The target is menaquinone-dependent protoporphyrinogen oxidase from Salisediminibacterium halotolerans.

Target sequence: MSVLIVYSSTHGTTEKAAMLIRDQVKNEEETVLINIKQNSVPDLDLFDKVIIGASIHMGAIPRKMRNFLYKEEPALMSKTLGLFLCCLYEDIEAQLQFERSFPETLREHAVAHGFFGGELLFEEMNMFEKMIAKKVSGSIENVHSMNYEAIDQFIAMISETKKNDPEKMR

Starting binder: GDQEIIESFKAMITGYADQALEVDNPESMREFERTFNAIGSQISAFAEVAPDEARDEAERLLNILEFVYLVARKRIAAQ

Predicted starting complex, target first:
Amino acid sequence: MSVLIVYSSTHGTTEKAAMLIRDQVKNEEETVLINIKQNSVPDLDLFDKVIIGASIHMGAIPRKMRNFLYKEEPALMSKTLGLFLCCLYEDIEAQLQFERSFPETLREHAVAHGFFGGELLFEEMNMFEKMIAKKVSGSIENVHSMNYEAIDQFIAMISETKKNDPEKMR
Amino acid sequence: GDQEIIESFKAMITGYADQALEVDNPESMREFERTFNAIGSQISAFAEVAPDEARDEAERLLNILEFVYLVARKRIAAQ
């Protein structure tokens, strides 16, 4: 068994990133995609690699994801782990959100940290959100700050980091 | 109930968006940031205890609040 992708999404942005990762990884490894808000997470013993992604607000990941990380930390420490976030913050501020939200033990263990930016898409906004966006921006415009190159690099880091295969090591 | 609390947050964000149009100097930007943190902290605290549907709505409100803050901040930084 290969890859588990667990995500928690407030908008479609984190889900979009998780689906892009699944679509790239599934060609090489069996992959299970779970939105923790909708489904229970399978037994981690079934997977060699775990990828965890969330939208982060005010230095916090969603409660269900935070509880999952707390409960499963010992199991996650035995996996090839990738952690990613989607947020509108950039650069150092995105890093600070990441550090506030993911436990230090998991951040240090993870082989890849993904900062994929975010999107605000008109078709995904409700009426209130559209009103606010128009008020502050003068129009309703999509925000397309999703960093696809960062997603590709993250996937490469996860795919290239493997346990040594004793049968192939001499 | 939870919906009344959500509507209160929407009113705060609406007022915050109106305030964003008036930010034009370092002092007003400091007040804008304080207001961001105050509103954001209230919404975050509610999301910690809210049931799923209200929590999901509160998280959406945090996202749009952050957008308002960042739009104004970027505009001022570009001056």
């Amino acid at each position: 068994m290969s890859v588990l992708i667990v995500y928690s999404s407030t908008h479609g942005t984190t889900e979009k990133a998780a689906m892009l990762i699944r679509d790239q990884v599934k060609n090489e490894e069996e992959t299970v995609l779970i939105n923790i808000k909708q489904n229970s997470v399978p037994d981690l013993d079934l997977f060699d690699k775990v990828i965890i992604g969330a939208s982060i607000h005010m230095g916090a990941i969603p409660r269900k994801m935070r509880n999952f990380l707390y409960k499963e930390e010992p199991a996650l420490m035995s996996k090839t782990l990738g952690l990613f976030l989607c947020c509108l913050y950039e650069d150092i501020e995105a890093q600070l959100q990441f550090e506030r939200s993911f436990p230090e033990t998991l951040r240090e263990h993870a082989v890849a940290h993904g900062f994929f930016g975010g999107e605000l898409l008109f078709e995904e906004m409700n009426m209130f959100e559209k009103m606010i966006a128009k008020k502050v921006s003068g129009s309703i415009e999509n925000v397309h700050s999703m960093n696809y190159e960062a997603i590709d690099q993250f996937i490469a880091m996860i795919s290239e980091t493997k346990k040594n295969d004793p049968e192939k090591m001499r | 109930g939870d919906q009344e609390i959500i509507e209160s947050f929407k009113a705060m964000i609406t007022g915050y968006a109106d305030q964003a149009l008036e930010v034009d100097n370092p002092e007003s930007m400091r007040e804008f940031e304080r207001t961001f943190n105050a509103i954001g902290s209230q919404i975050s605290a509610f999301a910690e205890v809210a049931p799923d549907e209200a929590r999901d709505e509160a998280e959406r409100l945090l996202n749009i609040l952050e957008f308002v803050y960042l739009v104004a901040r970027k505009r001022i930084a570009a001056q």

Every structure and binding outcome here comes from prediction rather than measurement.

## Variant 1

Problem: Is the A17W variant predicted to bind better than the starting design?

Solution: No, they are on par. In the binder's first helix, alanine touches target I132. The larger tryptophan reaches target K135 and V136 instead, while binder I13 loses its contact with I132, apparently an even trade. The starting design remains the current lead.

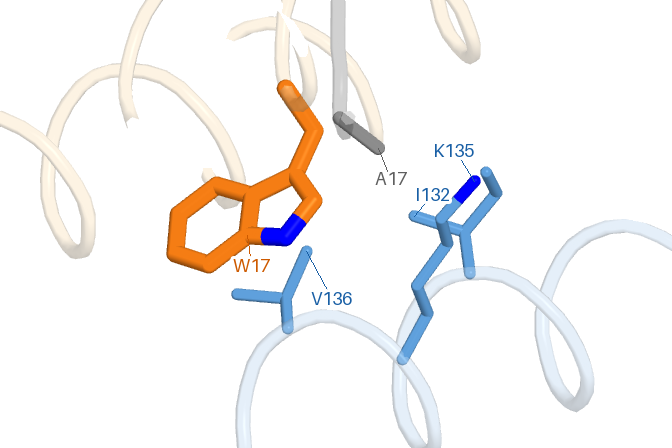
A17W beside target I132, K135 and V136, with the old side chain gray, the new one orange and target residues blue. In every panel, a dashed line is a polar contact in that particular model; the text follows the consensus of the predictions, so the two can differ.

## Variant 2

Problem: In which direction, if any, does L70E move predicted binding?

Solution: Downward. Leucine in the binder's third helix rests against target L88 and Y89, which glutamate only grazes. A charged group probably suits this hydrophobic patch poorly. Binder E59 also loses its hydrogen bond to target T10.

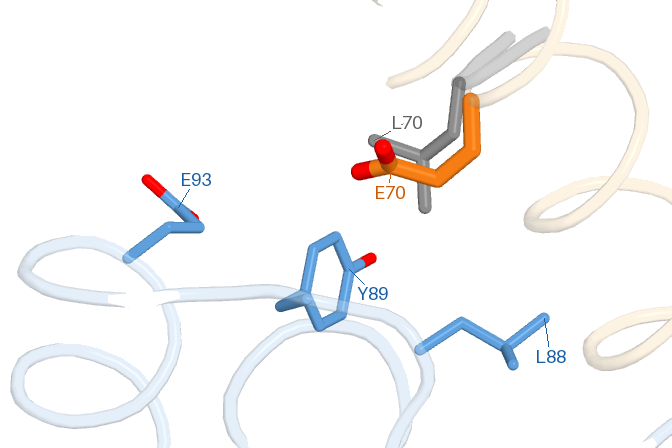
L70E with target L88, Y89 and E93.

## Variant 3

Problem: Does E66V favor or disfavor modelled binding?

Solution: Neither, it seems. Valine keeps this third-helix position against target H57 and Y89 but cannot make glutamate's hydrogen bond to H57, suggesting that bond is dispensable. Elsewhere, binder L21 meets target K135, and binder E59 loses its bond to target T10.

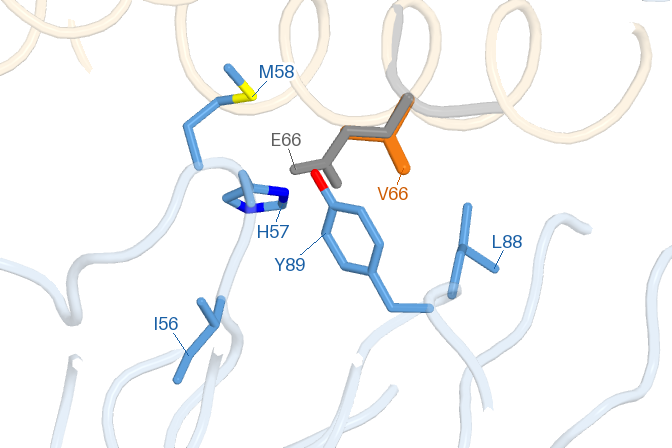
E66V with target H57, Y89 and their neighbors.

## Variant 4

Problem: Does R73M represent an improvement in predicted binding?

Solution: No, it is neither better nor worse. The third-helix arginine forms a salt bridge with target E93, whereas methionine finds no lasting partner, so the bridge appears to contribute little.

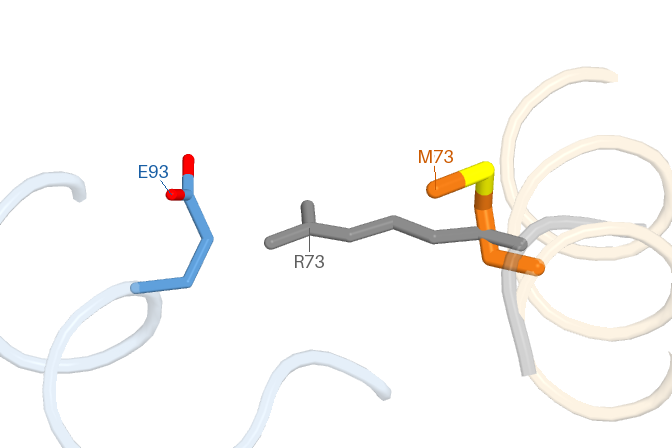
R73M with target E93.

## Variant 5

Problem: Is I64L expected to bind less or more avidly than the current lead?

Solution: About equally. Both side chains lie against target E129 and I132 from the third helix, and leucine also reaches F128. Their similar size and hydrophobicity may make them interchangeable here.

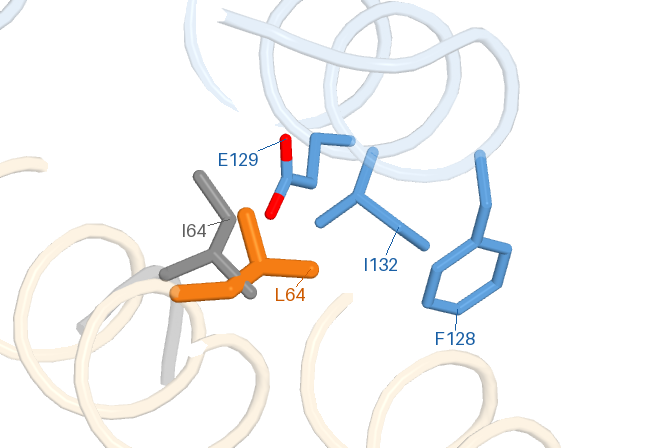
I64L with target F128, E129 and I132.

## Variant 6

Problem: Which word fits the predicted binding of E48D+V68T, stronger or weaker?

Solution: Stronger, and it becomes the current lead. In the second helix, D48 keeps the backbone hydrogen bond to target R63 and the salt bridge with R66. In the third, T68 touches target V136 as valine does. Binder L21 and R60 gain packing against target K135 and E129, respectively, but binder R55 approaches the like-charged target K37. These contacts do not clearly explain the gain, and neither substitution can be credited alone.

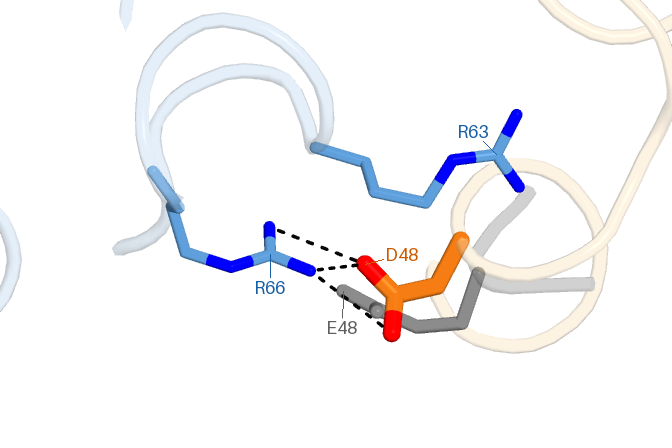
E48D with target R63 and R66.

## Variant 7

Problem: Is L70P+R73W a better binder than the current lead in the predictions?

Solution: No, a far poorer one. Proline retains contact with target Y89 but loses L88, and tryptophan gives up the bridge to target E93. Since R73M loses that bridge harmlessly, proline distorting the third helix is the likelier cause, although the bulky tryptophan could contribute.

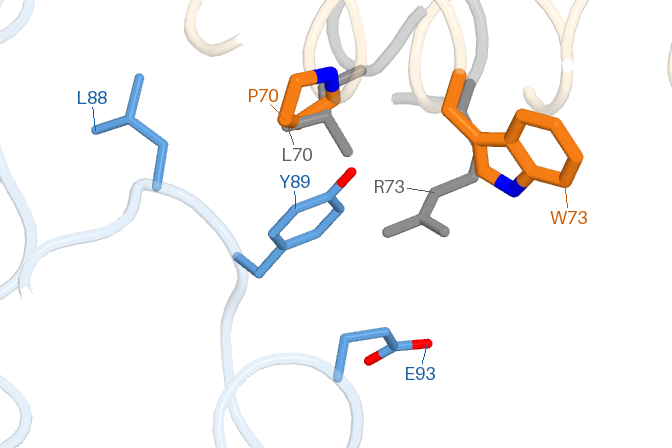
L70P+R73W with target L88, Y89 and E93.

## Variant 8

Problem: Which way, if at all, does computed binding shift with D18E+A47G?

Solution: It stays about level. In the first helix, position 18 trades its salt bridge with target K135 for simple packing against that lysine. Position 47, in the second helix, has no consistent target contact as either alanine or glycine.

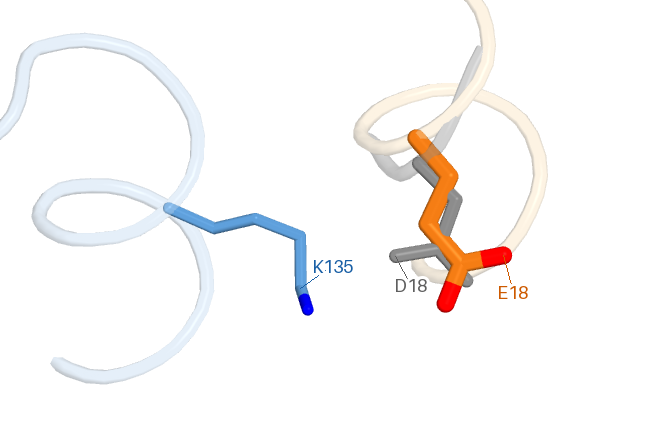
D18E with target K135.

## Variant 9

Problem: Does R60Y+L70I help or hinder predicted binding?

Solution: It hinders it greatly. The third-helix R60 hydrogen-bonds to the backbone of target E124 and forms a salt bridge with E129. Tyrosine loses these, though it still touches E129 and bonds to target N126. I70 keeps leucine's partners, while binder F67 loses target V143. Tyrosine's rigid ring or isoleucine's branching near the backbone may fit badly, but their effects cannot be separated.

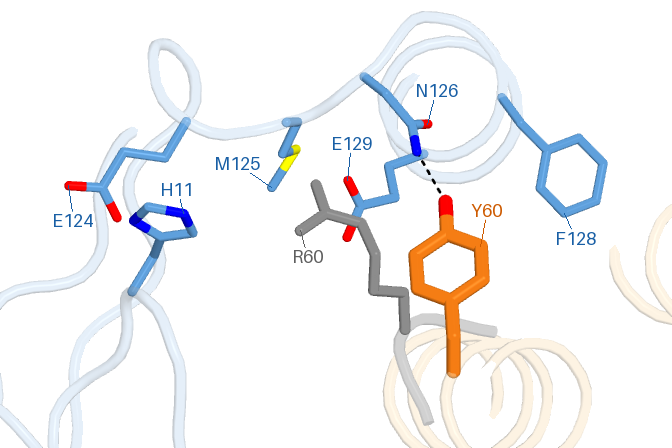
R60Y with target E124, N126, E129 and nearby residues.

## Variant 10

Problem: Does F36R improve modelled binding?

Solution: No, it is a regression. The second-helix phenylalanine leans on target M58. Arginine hydrogen-bonds to target Y89 instead, and binder E66 parts from target H57. The new polar bond seems a poor substitute for the lost packing.

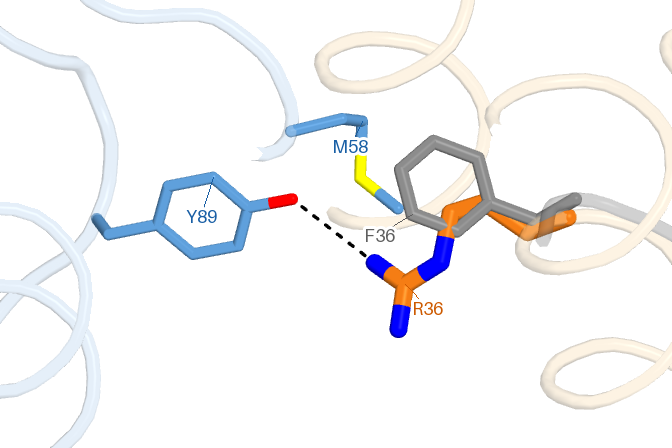
F36R with target M58 and Y89.

## Variant 11

Problem: Is R55E predicted to hold the target less or more tightly than the current lead?

Solution: More tightly, so it joins E48D+V68T in the current lead. The third-helix arginine sits near target K37 and R63, which are also positive. Glutamate lies against R63, forming a salt bridge with it and a hydrogen bond to its backbone. Binder A47 gains a backbone hydrogen bond to target R63, and binder D52 pairs with target R63 and K64. Relief of charge repulsion plausibly lets this whole region settle.

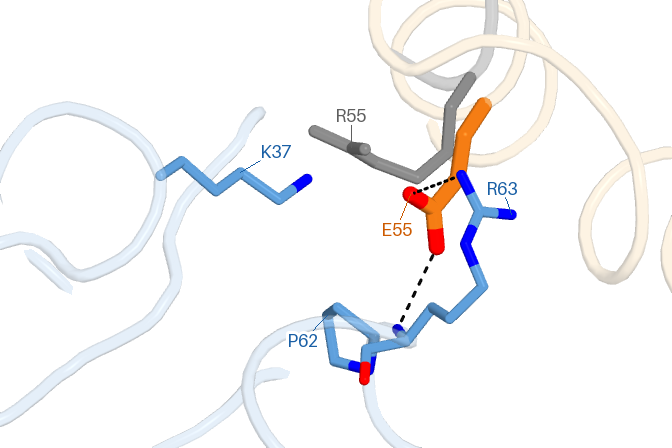
R55E with target K37, P62 and R63.

## Variant 12

Problem: Is computed binding stronger or weaker with E55D+L62Y?

Solution: Much weaker. In the third helix, the shorter aspartate leaves target R63 for K37, and binder A47, A50 and D52 also lose their bonds to R63. Tyrosine keeps leucine's contact with target H57, and adds packing and a backbone hydrogen bond with target M58. The losses around R63 probably outweigh these gains, though either substitution could cause them.

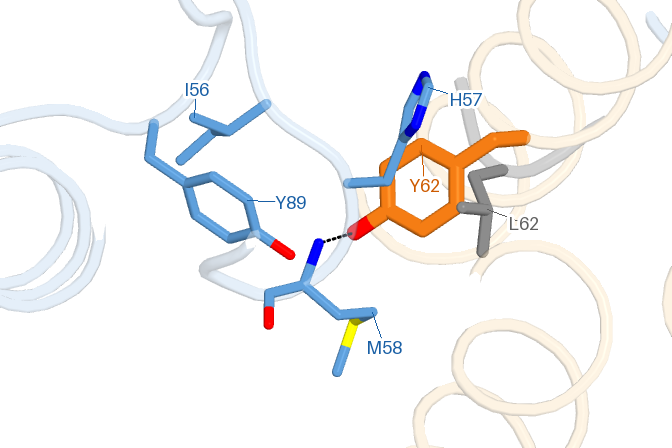
L62Y with target I56, H57, M58 and Y89.

## Variant 13

Problem: Is D18Q expected to outdo the current lead as a binder?

Solution: No, they are evenly matched. Glutamine replaces the first-helix salt bridge to target K135 with a hydrogen bond. Together with D18E+A47G, this suggests that the ionic pairing is optional.

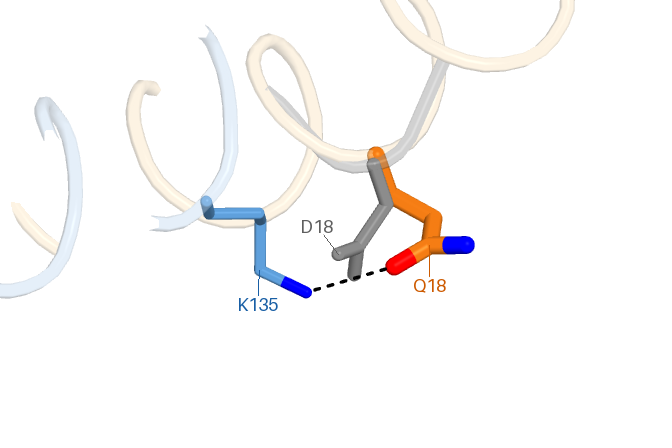
D18Q with target K135.

## Variant 14

Problem: What is the direction of any predicted change in binding with I13D?

Solution: Sharply downward. The first-helix isoleucine nestles against target F128 and I132, while aspartate reaches only F128. Placing a charge against these nonpolar side chains likely costs it favorable contact with water and offers little in return.

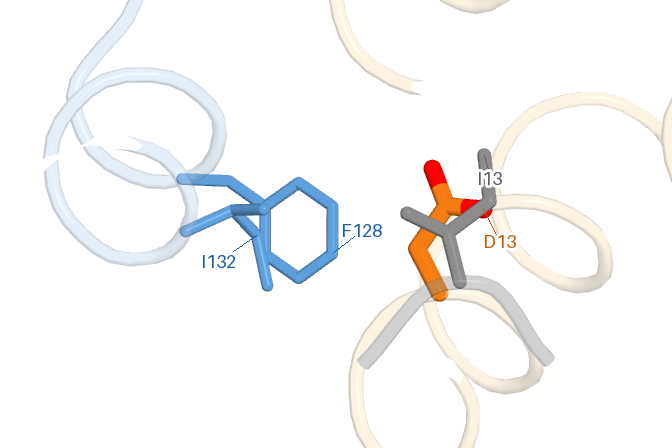
I13D with target F128 and I132.

## Variant 15

Problem: Do the predictions favor or disfavor E57A+R60Q?

Solution: Neither. In the third helix, E57 only brushes target N126, and alanine has no stable contact. Q60 gives up arginine's bonds to target E124 and E129 and rests on target H11. Those bonds thus look replaceable, so their loss alone probably does not explain R60Y+L70I.

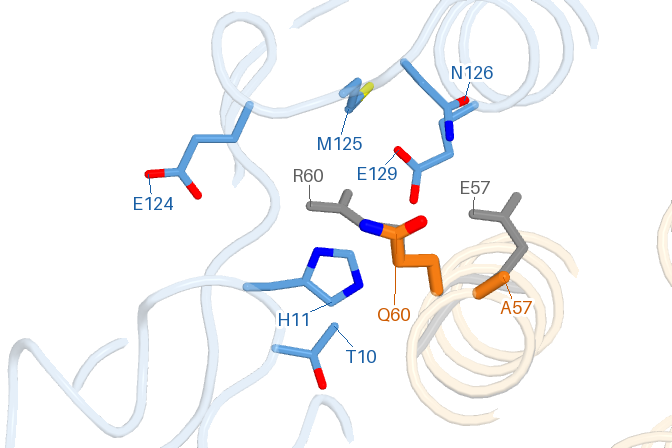
E57A+R60Q with target H11, E124, N126, E129 and their neighbors.

## Variant 16

Problem: Does K10V+E55L bring an improvement in expected binding?

Solution: No, it is about the same, and the current lead stands. In the first helix, valine touches target F128 as lysine does. In the third, leucine stays against target R63 without glutamate's polar bonds. Unless K10V masks a loss, this suggests that R55E helps mainly by removing a positive charge.

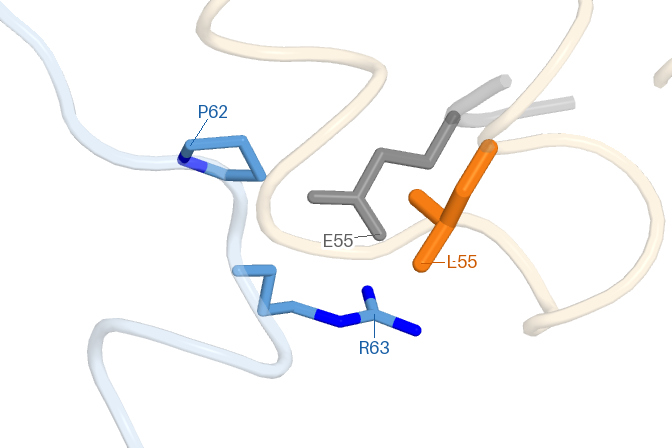
E55L with target P62 and R63.

## The resulting design

The best design carries E48D+R55E+V68T and is predicted to bind far better than the starting one, with a confidently modelled interface.

Final sequence: GDQEIIESFKAMITGYADQALEVDNPESMREFERTFNAIGSQISAFADVAPDEAEDEAERLLNILEFTYLVARKRIAAQ

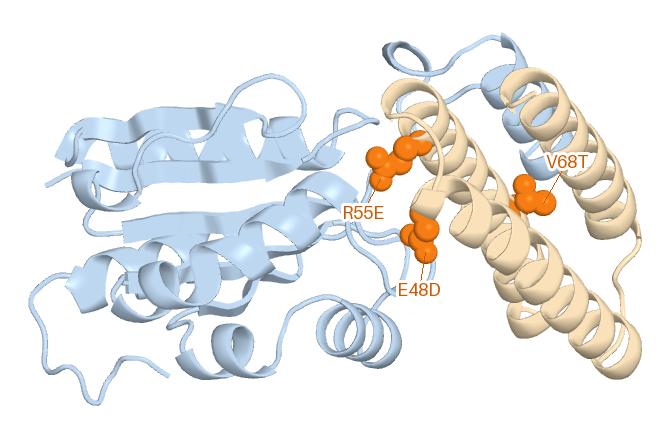
The final complex, with the target pale blue, the binder pale orange and the side chains of E48D+R55E+V68T as orange spheres.

## What this target wants

The predictions favor hydrophobic side chains at binder position 13 against target F128 and I132, at 36 against target M58, and at 70 against target L88 and Y89. A charged substitution at any of these lowers predicted binding, most severely at 13. Binder F67 also occupies a largely nonpolar patch, though no variant tests it.

Facing the target's basic K37, R63, K64 and R66, the predictions favor a mostly acidic surface. Binder position 55 appears to need a side chain that lies against R63 without a positive charge: glutamate serves, as does leucine alongside K10V. Binder D48 and T68 are favored as a pair, while positions 18, 60, 66 and 73 can give up a salt bridge or hydrogen bond at little predicted cost.

Besides charges on the hydrophobic patches and arginine at 55, the predictions argue against L70P+R73W, R60Y+L70I and E55D+L62Y. These pairs suggest caution with proline or new aromatic bulk along the third helix, though no single substitution among them can be blamed.